The target is phosphoglycerate mutase from Lentzea.

Target sequence: MDVILVRHGHDVRCSPLRPLSATGSMQARAAALWLAEQEPTELWSGTLARAAGTAAVISQVAGLPVRGDARLNEIVNDAAAVLPPPRERAVWQFAEGAEDWSSFCVRVAAFLGDLCAGAEGARRVVVVTHSGVFDAVHEVLCGSSGRVEMDVAHTGVTWWRYRPGSPAGTWLLRVHNSTAHLAGAAG

Starting binder sequence: MSITLEEALKAFEKALRRAIEIAENSGGDTSKVASAIMAVILLFRQVIRMIERSRARRRRRRGRRRRR

The two are predicted to dock like this:
């Protein structure tokens, strides 16, 4: 089973809904053309406008319905939020009562776990999400414990492969932060 | 959106029940069973971290109350 993470395209941070910018829409179209050639079988997205908007472009090109899942949303949907370095995240909250890093990782783990438990046949799952989720996926799969940051560009692609096996399945990181689909794009 | 410890434990229980059902119905397919157990493993690590953070926060609160 393949799990292909895609960061949403560039967004309008000053807008309350943070929709895709014109640049973000161009990035999403380039990513969609490349992803369609990979023969994906499923398309999932976070429900925030910037992820859903990117996924909608991929859906139109690849001919796959978008499955929205709020577990794929960013840890904080505030344009003023700056995620601290990974080593500081374990005790960090944006504000009192806001989602903490451990709760965030649990909902990401629950999403990945649901994919693994339904791993029948050749699945190639595209997941449109946010930069914090890339770090959480690495932490969930590898136990990085605030020691790793997964630097990812807008529409950057990180390709994990789950290999079922006994006594336990394994995870292959094939590619991190591929932006080859943006080559030759004039900014 | 913040998941509570209770919701995290329910997700863990759900993953465990699903793994048991797959094991009972897999016809000896060890790859299906292993994949269902992967869901349990991924959640277990994160639920433990959530419990550890909750214990650390309670110790800090108890320390503050004892100073009064």
């Amino acid at each position: 089973m393949d799990v292909i993470l895609v960061r949403h395209g560039h967004d309008v941070r000053c807008s309350p809904l943070r929709p895709l910018s014109a640049t973000g829409s161009m990035q999403a179209r380039a990513a969609a053309l490349w992803l369609a050639e990979q023969e994906p079988t499923e398309l999932w997205s976070g429900t925030l406008a910037r992820a859903a908007g990117t996924a909608a472009v991929i859906s139109q090109v690849a001919g796959l319905p978008v499955r929205g899942d709020a577990r794929l949303n960013e840890i904080v949907n505030d344009a003023a939020a700056v995620l601290p370095p990974p080593r500081e995240r374990a005790v960090w909250q944006f504000a009192e009562g806001a989602e903490d890093w451990s709760s965030f990782c649990v909902r990401v783990a629950a999403f990945l776990g649901d994919l693994c438990a339904g791993a029948e046949g050749a699945r190639r799952v595209v997941v449109v999400t946010h930069s914090g989720v890339f770090d959480a996926v690495h932490e969930v799969l590898c136990g990085s414990s605030g020691r790793v940051e997964m630097d990812v560009a807008h529409t950057g692609v990180t390709w994990w492969r789950y290999r079922p096996g006994s006594p336990a399945g394994t995870w292959l990181l094939r590619v991190h932060n591929s932006t080859a689909h943006l080559a030759g794009a004039a900014g | 959106m913040s998941i509570t410890l209770e919701e995290a434990l329910k997700a863990f229980e759900k993953a465990l029940r699903r793994a048991i059902e797959i094991a009972e119905n897999s016809g000896g397919d060890t790859s299906k069973v292993a994949s269902a157990i992967m869901a349990v493993i991924l959640l277990f690590r994160q639920v433990i971290r959530m419990i550890e953070r909750s214990r650390a926060r309670r110790r800090r609160r108890r320390g503050r109350r004892r100073r009064r």

Every structure and every effect on binding in what follows came from a structure prediction model's assessment of the interface; nothing was measured.

## Trial 1

The first trial changed three positions on the binder's second helix: A34→S/S35→G/M50→L. Together they gave a predicted gain, and the triple mutant became the parent sequence. In the start, binder A34 only grazed target residues Y162, G165 and P167, while the side chain of S35 hydrogen-bonded to Y162. Afterwards the S34 side chain bonded to Y162 and to the backbones of G165, A168 and G169, and G35 kept only a bond from its own backbone to Y162. At position 50, leucine still touched S102 but exchanged S103 for V106. A plausible reason is that a small hydroxyl at position 34 suited the exposed polar backbone there, although the trial cannot divide the credit among the three mutations.

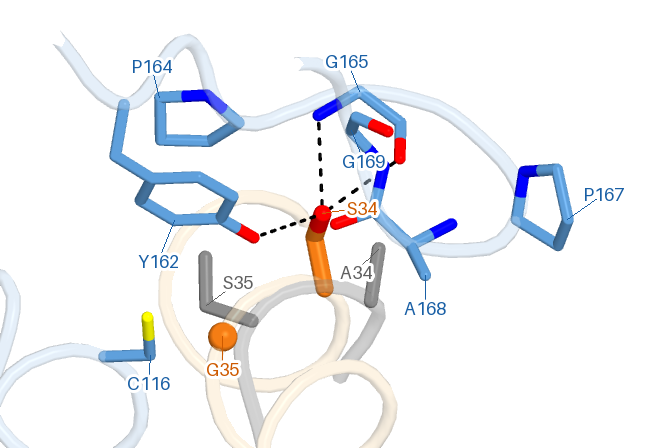
Close-up of A34→S/S35→G near target residues Y162, G165, A168 and G169, with the old side chains gray, the new ones orange and the target blue. In every panel, a dashed line is a polar contact in that particular model; the text goes by what most predictions agree on, which may be fewer bonds.

## Trial 2

Next came a single mutation on helix 2, G35→F, which put a large aromatic ring where the parent sequence had no side chain at all. It brought a large predicted loss, so G35 stayed. In the parent, G35 sat close enough for its backbone to hydrogen-bond to target Y162. In the mutant, F35 was buried among A109, L112, G113, C116, V140, L141 and W171, but the whole binder had shifted to a different pose. The likely reason is size: a phenylalanine did not fit where the glycine had been, and the many contacts it found elsewhere did not make up for the move.

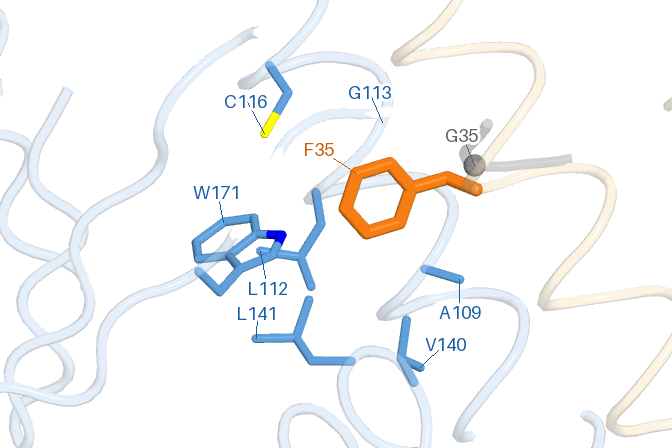
Close-up of G35→F, with the old binder laid onto the new pose, near target residues A109, L112, C116, V140 and W171.

## Trial 3

This trial paired a mutation on helix 1 with one on helix 2: A8→M/V47→S. The pair gave a large predicted loss and was not carried forward. In the parent sequence, both A8 and V47 lay at the edge of target V106, each making only marginal contact. The mutant had no reliable predicted pose, so there are no new contacts to read. Serine is more polar than valine and methionine is bulkier than alanine, and either change may have disturbed the fit near V106. The pair does not say which one mattered.

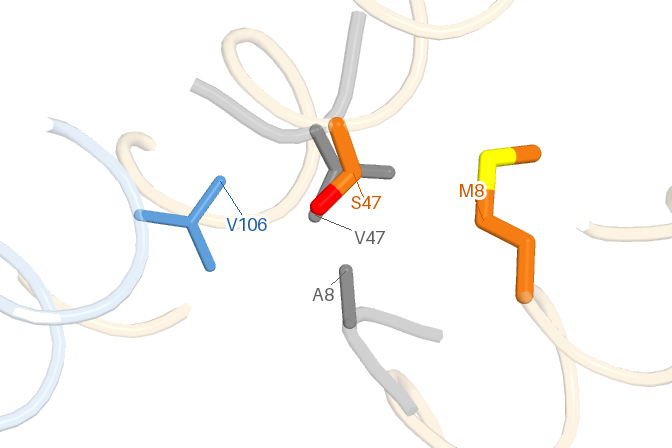
Close-up of A8→M/V47→S near target residue V106, with the variant laid onto the earlier design's pose.

## Trial 4

Two helix 2 positions changed here: G35→A/R49→E. The result was a predicted loss, and the parent sequence stood. A35 kept the backbone hydrogen bond to target Y162 and added a little side-chain contact with the same residue. At position 49, the parent's arginine had formed a salt bridge with target E139; the glutamate that replaced it left two negative charges near each other. That reversal of charge is the likelier cause, though G35→A was never tested alone and may have contributed.

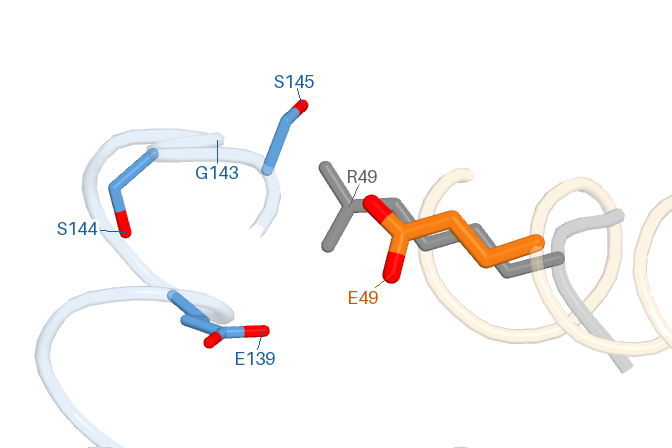
Close-up of R49→E near target residues E139, G143, S144 and S145.

## Trial 5

A single mutation near the end of helix 2 followed, S54→K, swapping a small polar side chain for a long, positively charged one. It gave a predicted gain, and K54 entered the parent sequence. Neither the serine nor the lysine made a steady contact with the target in this comparison, so the contacts do not explain the result. A general effect of the added positive charge is possible, since the target has acidic residues in this region, such as D100, but that is only an inference.

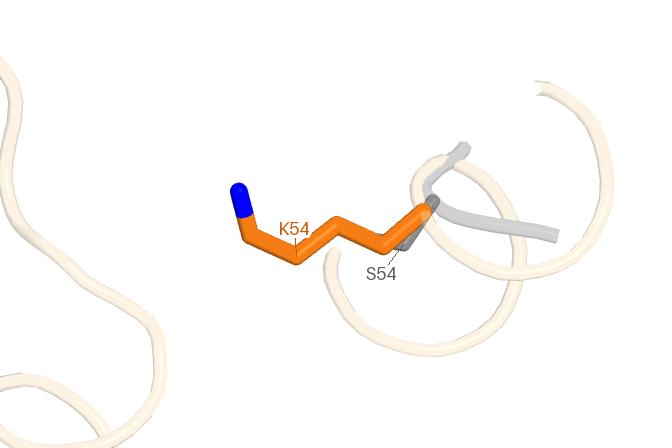
Close-up of S54→K, with no target residue close enough to be drawn.

## Trial 6

Here two hydrophobic positions on helix 2 changed: M38→L/L43→K. The predicted loss was large, and both original residues were kept. In the parent sequence, M38 reached target residues C116, Y162, A168 and W171, and L43 lay against A109 and A110. No trustworthy pose was predicted for the double mutant. A charged lysine facing two alanines is the easier change to blame, but M38→L was present too and cannot be cleared.

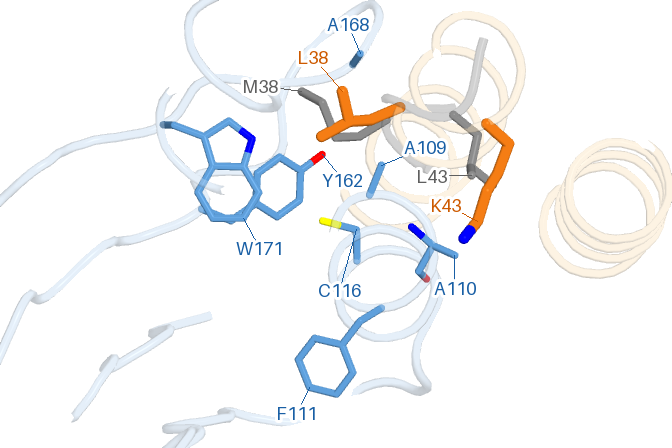
Close-up of M38→L/L43→K near target residues A109, A110, C116, Y162 and W171, with the variant laid onto the earlier design's pose.

## Trial 7

Position 38 came up again, this time with its neighbor along the helix: M38→A/L42→I. This was a predicted loss, and the parent sequence was unchanged. The shorter A38 still touched C116 and Y162 on the target but no longer reached A168 or W171. I42 kept its contact with V140, lost L141 and picked up A109. Lost side-chain length at position 38 is a reasonable explanation, with the caveat that L42→I came along with it.

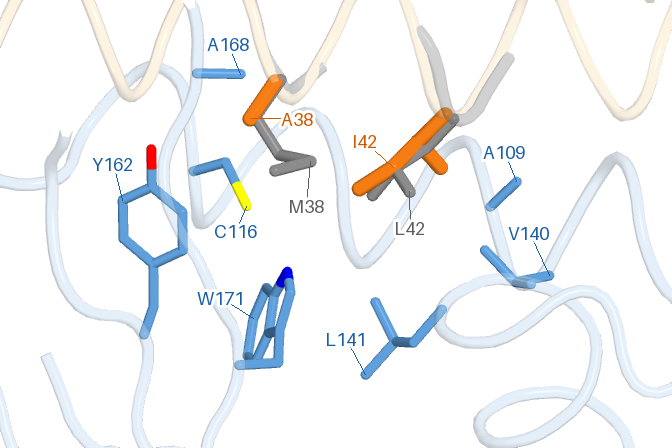
Close-up of M38→A/L42→I near target residues C116, V140, L141, A168 and W171.

## Trial 8

One mutation on each helix made up this trial: A15→F/L43→M. The pair gave a predicted gain and was carried forward. A15 had made no steady contact in the parent sequence, whereas F15 covered target residues A110, G113 and D114. M43 rested on A109 and A110, just as L43 had. Nearby, binder R18 gained a salt bridge with D114. The new aromatic surface at position 15 probably helped, since contacts at position 43 hardly changed, but the two mutations were not separated.

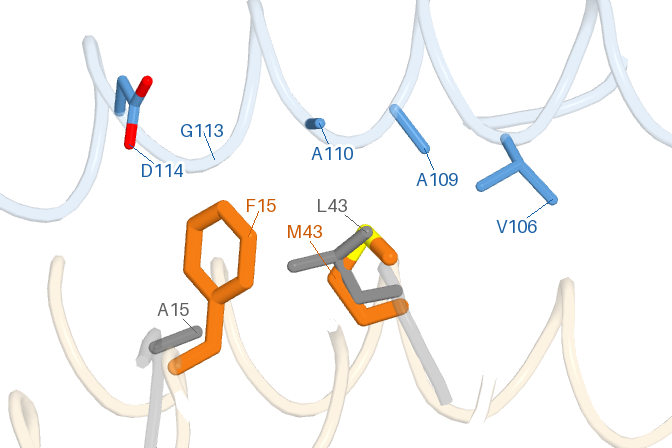
Close-up of A15→F/L43→M near target residues A109, A110, G113 and D114.

## Trial 9

The next pair was L5→I on helix 1 and D29→N in the loop between the helices. L5→I/D29→N gave a predicted gain, and both mutations joined the parent sequence. None of the four residues involved, old or new, steadily touched the target. The changes appeared elsewhere: the S2 side chain hydrogen-bonded to the backbone of D100, I37 met P167, and L50 regained V106, while S34 gave up its bond to the backbone of G169. Those shifts do not show why either mutation would help, so the cause remains open.

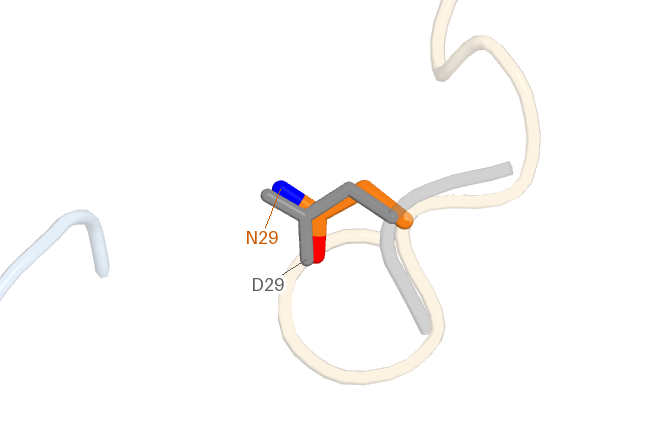
Close-up of D29→N, with no target residue close enough to be drawn.

## Trial 10

Q46→A, a single mutation in the middle of helix 2, removed most of a polar side chain. It made essentially no predicted difference, and Q46 was retained. The parent's glutamine had touched C105, V106, A109 and V140 on the target; A46 touched only V106. Meanwhile binder R45 gained hydrogen bonds to the backbones of V140 and L141, and R57 gained one to Q93. These new polar contacts may have offset the lost ones.

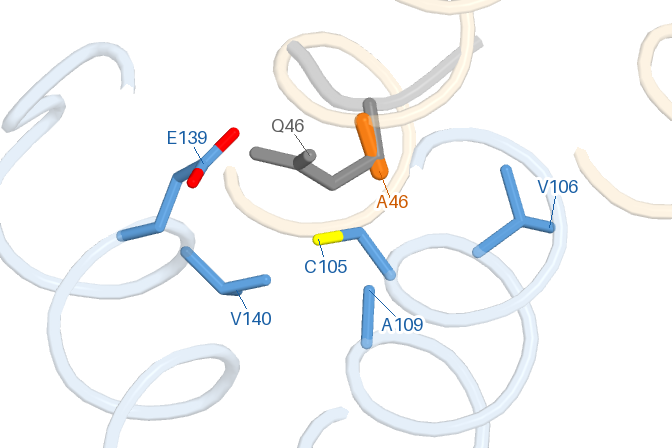
Close-up of Q46→A near target residues C105, V106, A109 and V140.

## Trial 11

Back at position 34, this trial combined two helix 2 mutations, S34→I/A39→V, each adding a branched hydrophobic side chain. The outcome was a large predicted loss, and the parent sequence held. S34 had been bonding through its side chain to Y162 and to the backbones of G165 and A168, while A39 sat against G113. The double mutant gave no dependable pose. Isoleucine cannot form the serine's side-chain hydrogen bonds, which may account for part of the loss; the extra bulk of V39 could account for some as well.

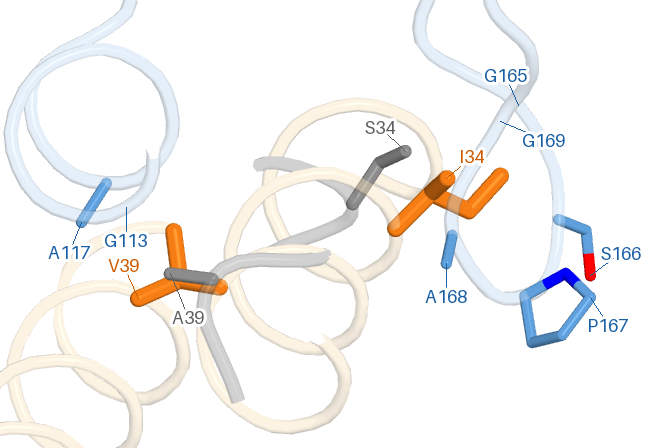
Close-up of S34→I/A39→V near target residues G113, G165, A168 and G169, with the variant laid onto the earlier design's pose.

## Trial 12

Position 34 changed once more, now alongside position 15 on helix 1: F15→L/S34→Y. It was a predicted loss, and neither mutation was kept. Y34 touched more of the target than S34 had, running along P164, G165, S166, P167 and A168, and its backbone still bonded to Y162. But the serine's side-chain hydrogen bonds were gone. L15, for its part, only skimmed D114, where F15 had covered A110, G113 and D114. Lost contacts at both positions fit the result, and their shares cannot be told apart.

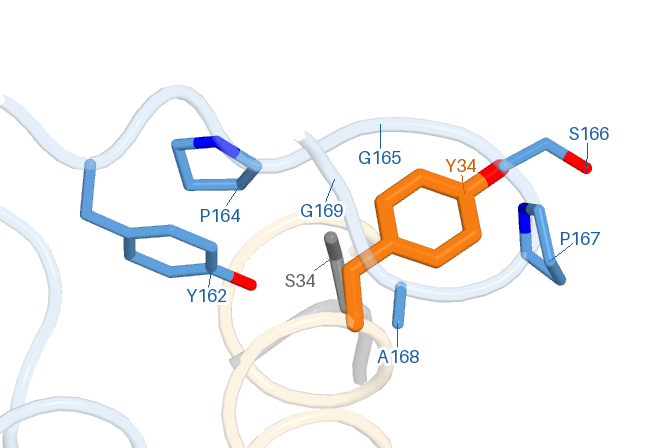
Close-up of S34→Y near target residues Y162, P164, G165, P167 and A168.

## Trial 13

Two helix 2 positions were changed together: K32→R/Q46→M. Predicted binding stayed about level, and the parent sequence was left as it was. R32 preserved the salt bridge that K32 had made with target E120. M46 held on to C105, V106, A109 and V140 and added E139. The simplest reading is that each replacement did much the same job as the residue it replaced: positive charge for positive charge, and one long side chain for another.

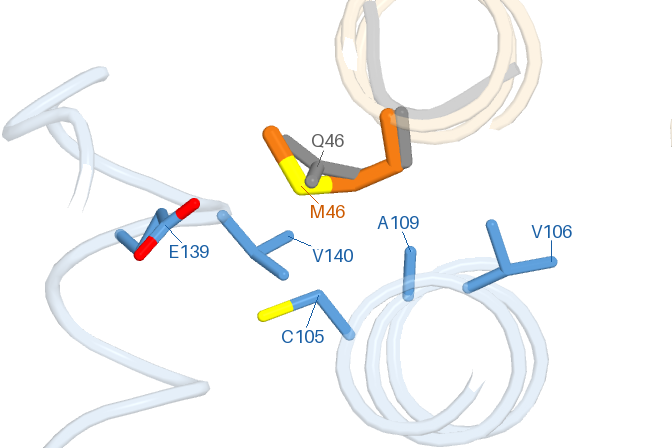
Close-up of Q46→M near target residues C105, V106, A109, E139 and V140.

## Trial 14

S34→W/L50→A put the largest natural side chain at position 34 and trimmed position 50 to a methyl group. This produced a large predicted loss, and both mutations were dropped. In the parent sequence, S34 made its usual hydrogen bonds around Y162, G165 and A168, and L50 lay against S102 and V106. The mutant had no pose worth interpreting. Tryptophan may simply have been too big for the serine's place, although the loss of L50's hydrophobic bulk could also have hurt.

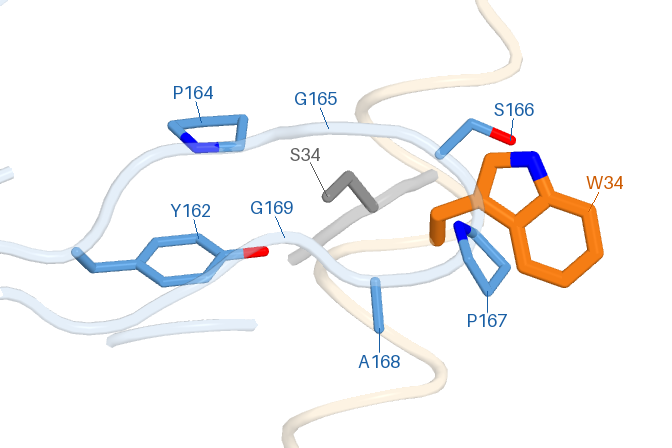
Close-up of S34→W near target residues Y162, P164, G165 and A168, with the variant laid onto the earlier design's pose.

## Trial 15

This trial was a single mutation on helix 2, A39→G, which removed one methyl group. It caused no real predicted change, and A39 stayed. The alanine had rested on target G113; the glycine made only slight contact with G113 and C116. So small a side chain probably contributed little to begin with.

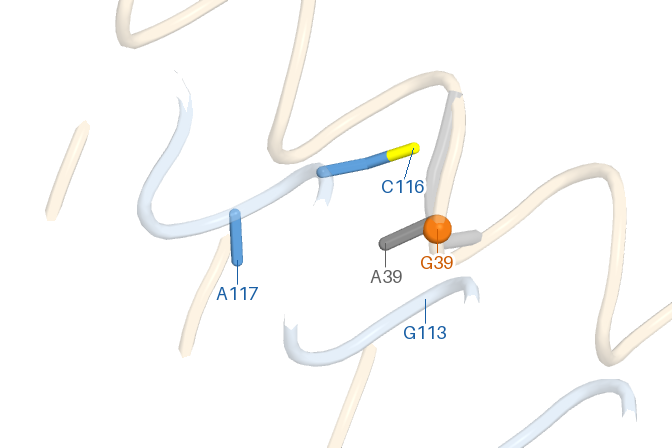
Close-up of A39→G near target residues G113, C116 and A117.

## The final design

The best design was therefore the parent sequence set in trial 9. It carried A34→S, S35→G, M50→L, S54→K, A15→F, L43→M, L5→I and D29→N, and it showed a large predicted gain over the start.

Final binder sequence: MSITIEEALKAFEKFLRRAIEIAENSGGNTSKVSGAIMAVILMFRQVIRLIERKRARRRRRRGRRRRR

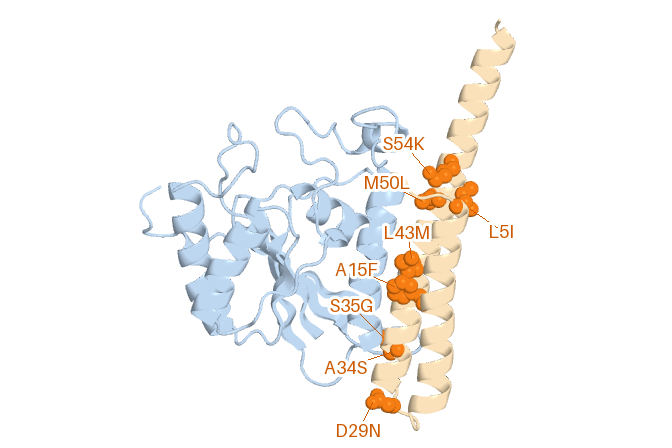
The whole final complex, with the target pale blue, the binder pale orange and the side chains that differ from the start shown as orange spheres.

## What this target wants from a binder

The predictions favored a second helix that lies close to the target and changes character along its length. Around Y162, G165 and A168, they favored a small hydrogen-bonding residue at position 34. Isoleucine, tyrosine and tryptophan all did worse there, though always with a second mutation. Position 35 favored glycine: phenylalanine alone was badly predicted, and alanine fell short in a pair.

The middle of the helix favored hydrophobic side chains. M38 reached C116, Y162, A168 and W171, and both replacements came with predicted losses, again in pairs. Position 43 accepted leucine or methionine against A109 and A110, while lysine was part of a failed pair. Position 39 tolerated alanine or glycine, and position 46 was forgiving. On helix 1, a phenylalanine at position 15 looked useful over A110, G113 and D114.

Around the edges, the target's acidic residues favored positive charge. In the final model, K32 paired with E120, R18 with D114, and K54 and R57 with D100. R49 no longer paired with E139 there, but the glutamate tried at that position still argues against placing negative charge nearby.

What to avoid, then, is bulk at positions 34 and 35, charge against the alanines, and acidic residues facing E139. The gains from L5→I/D29→N remain unexplained, a reminder that visible contacts do not account for every prediction.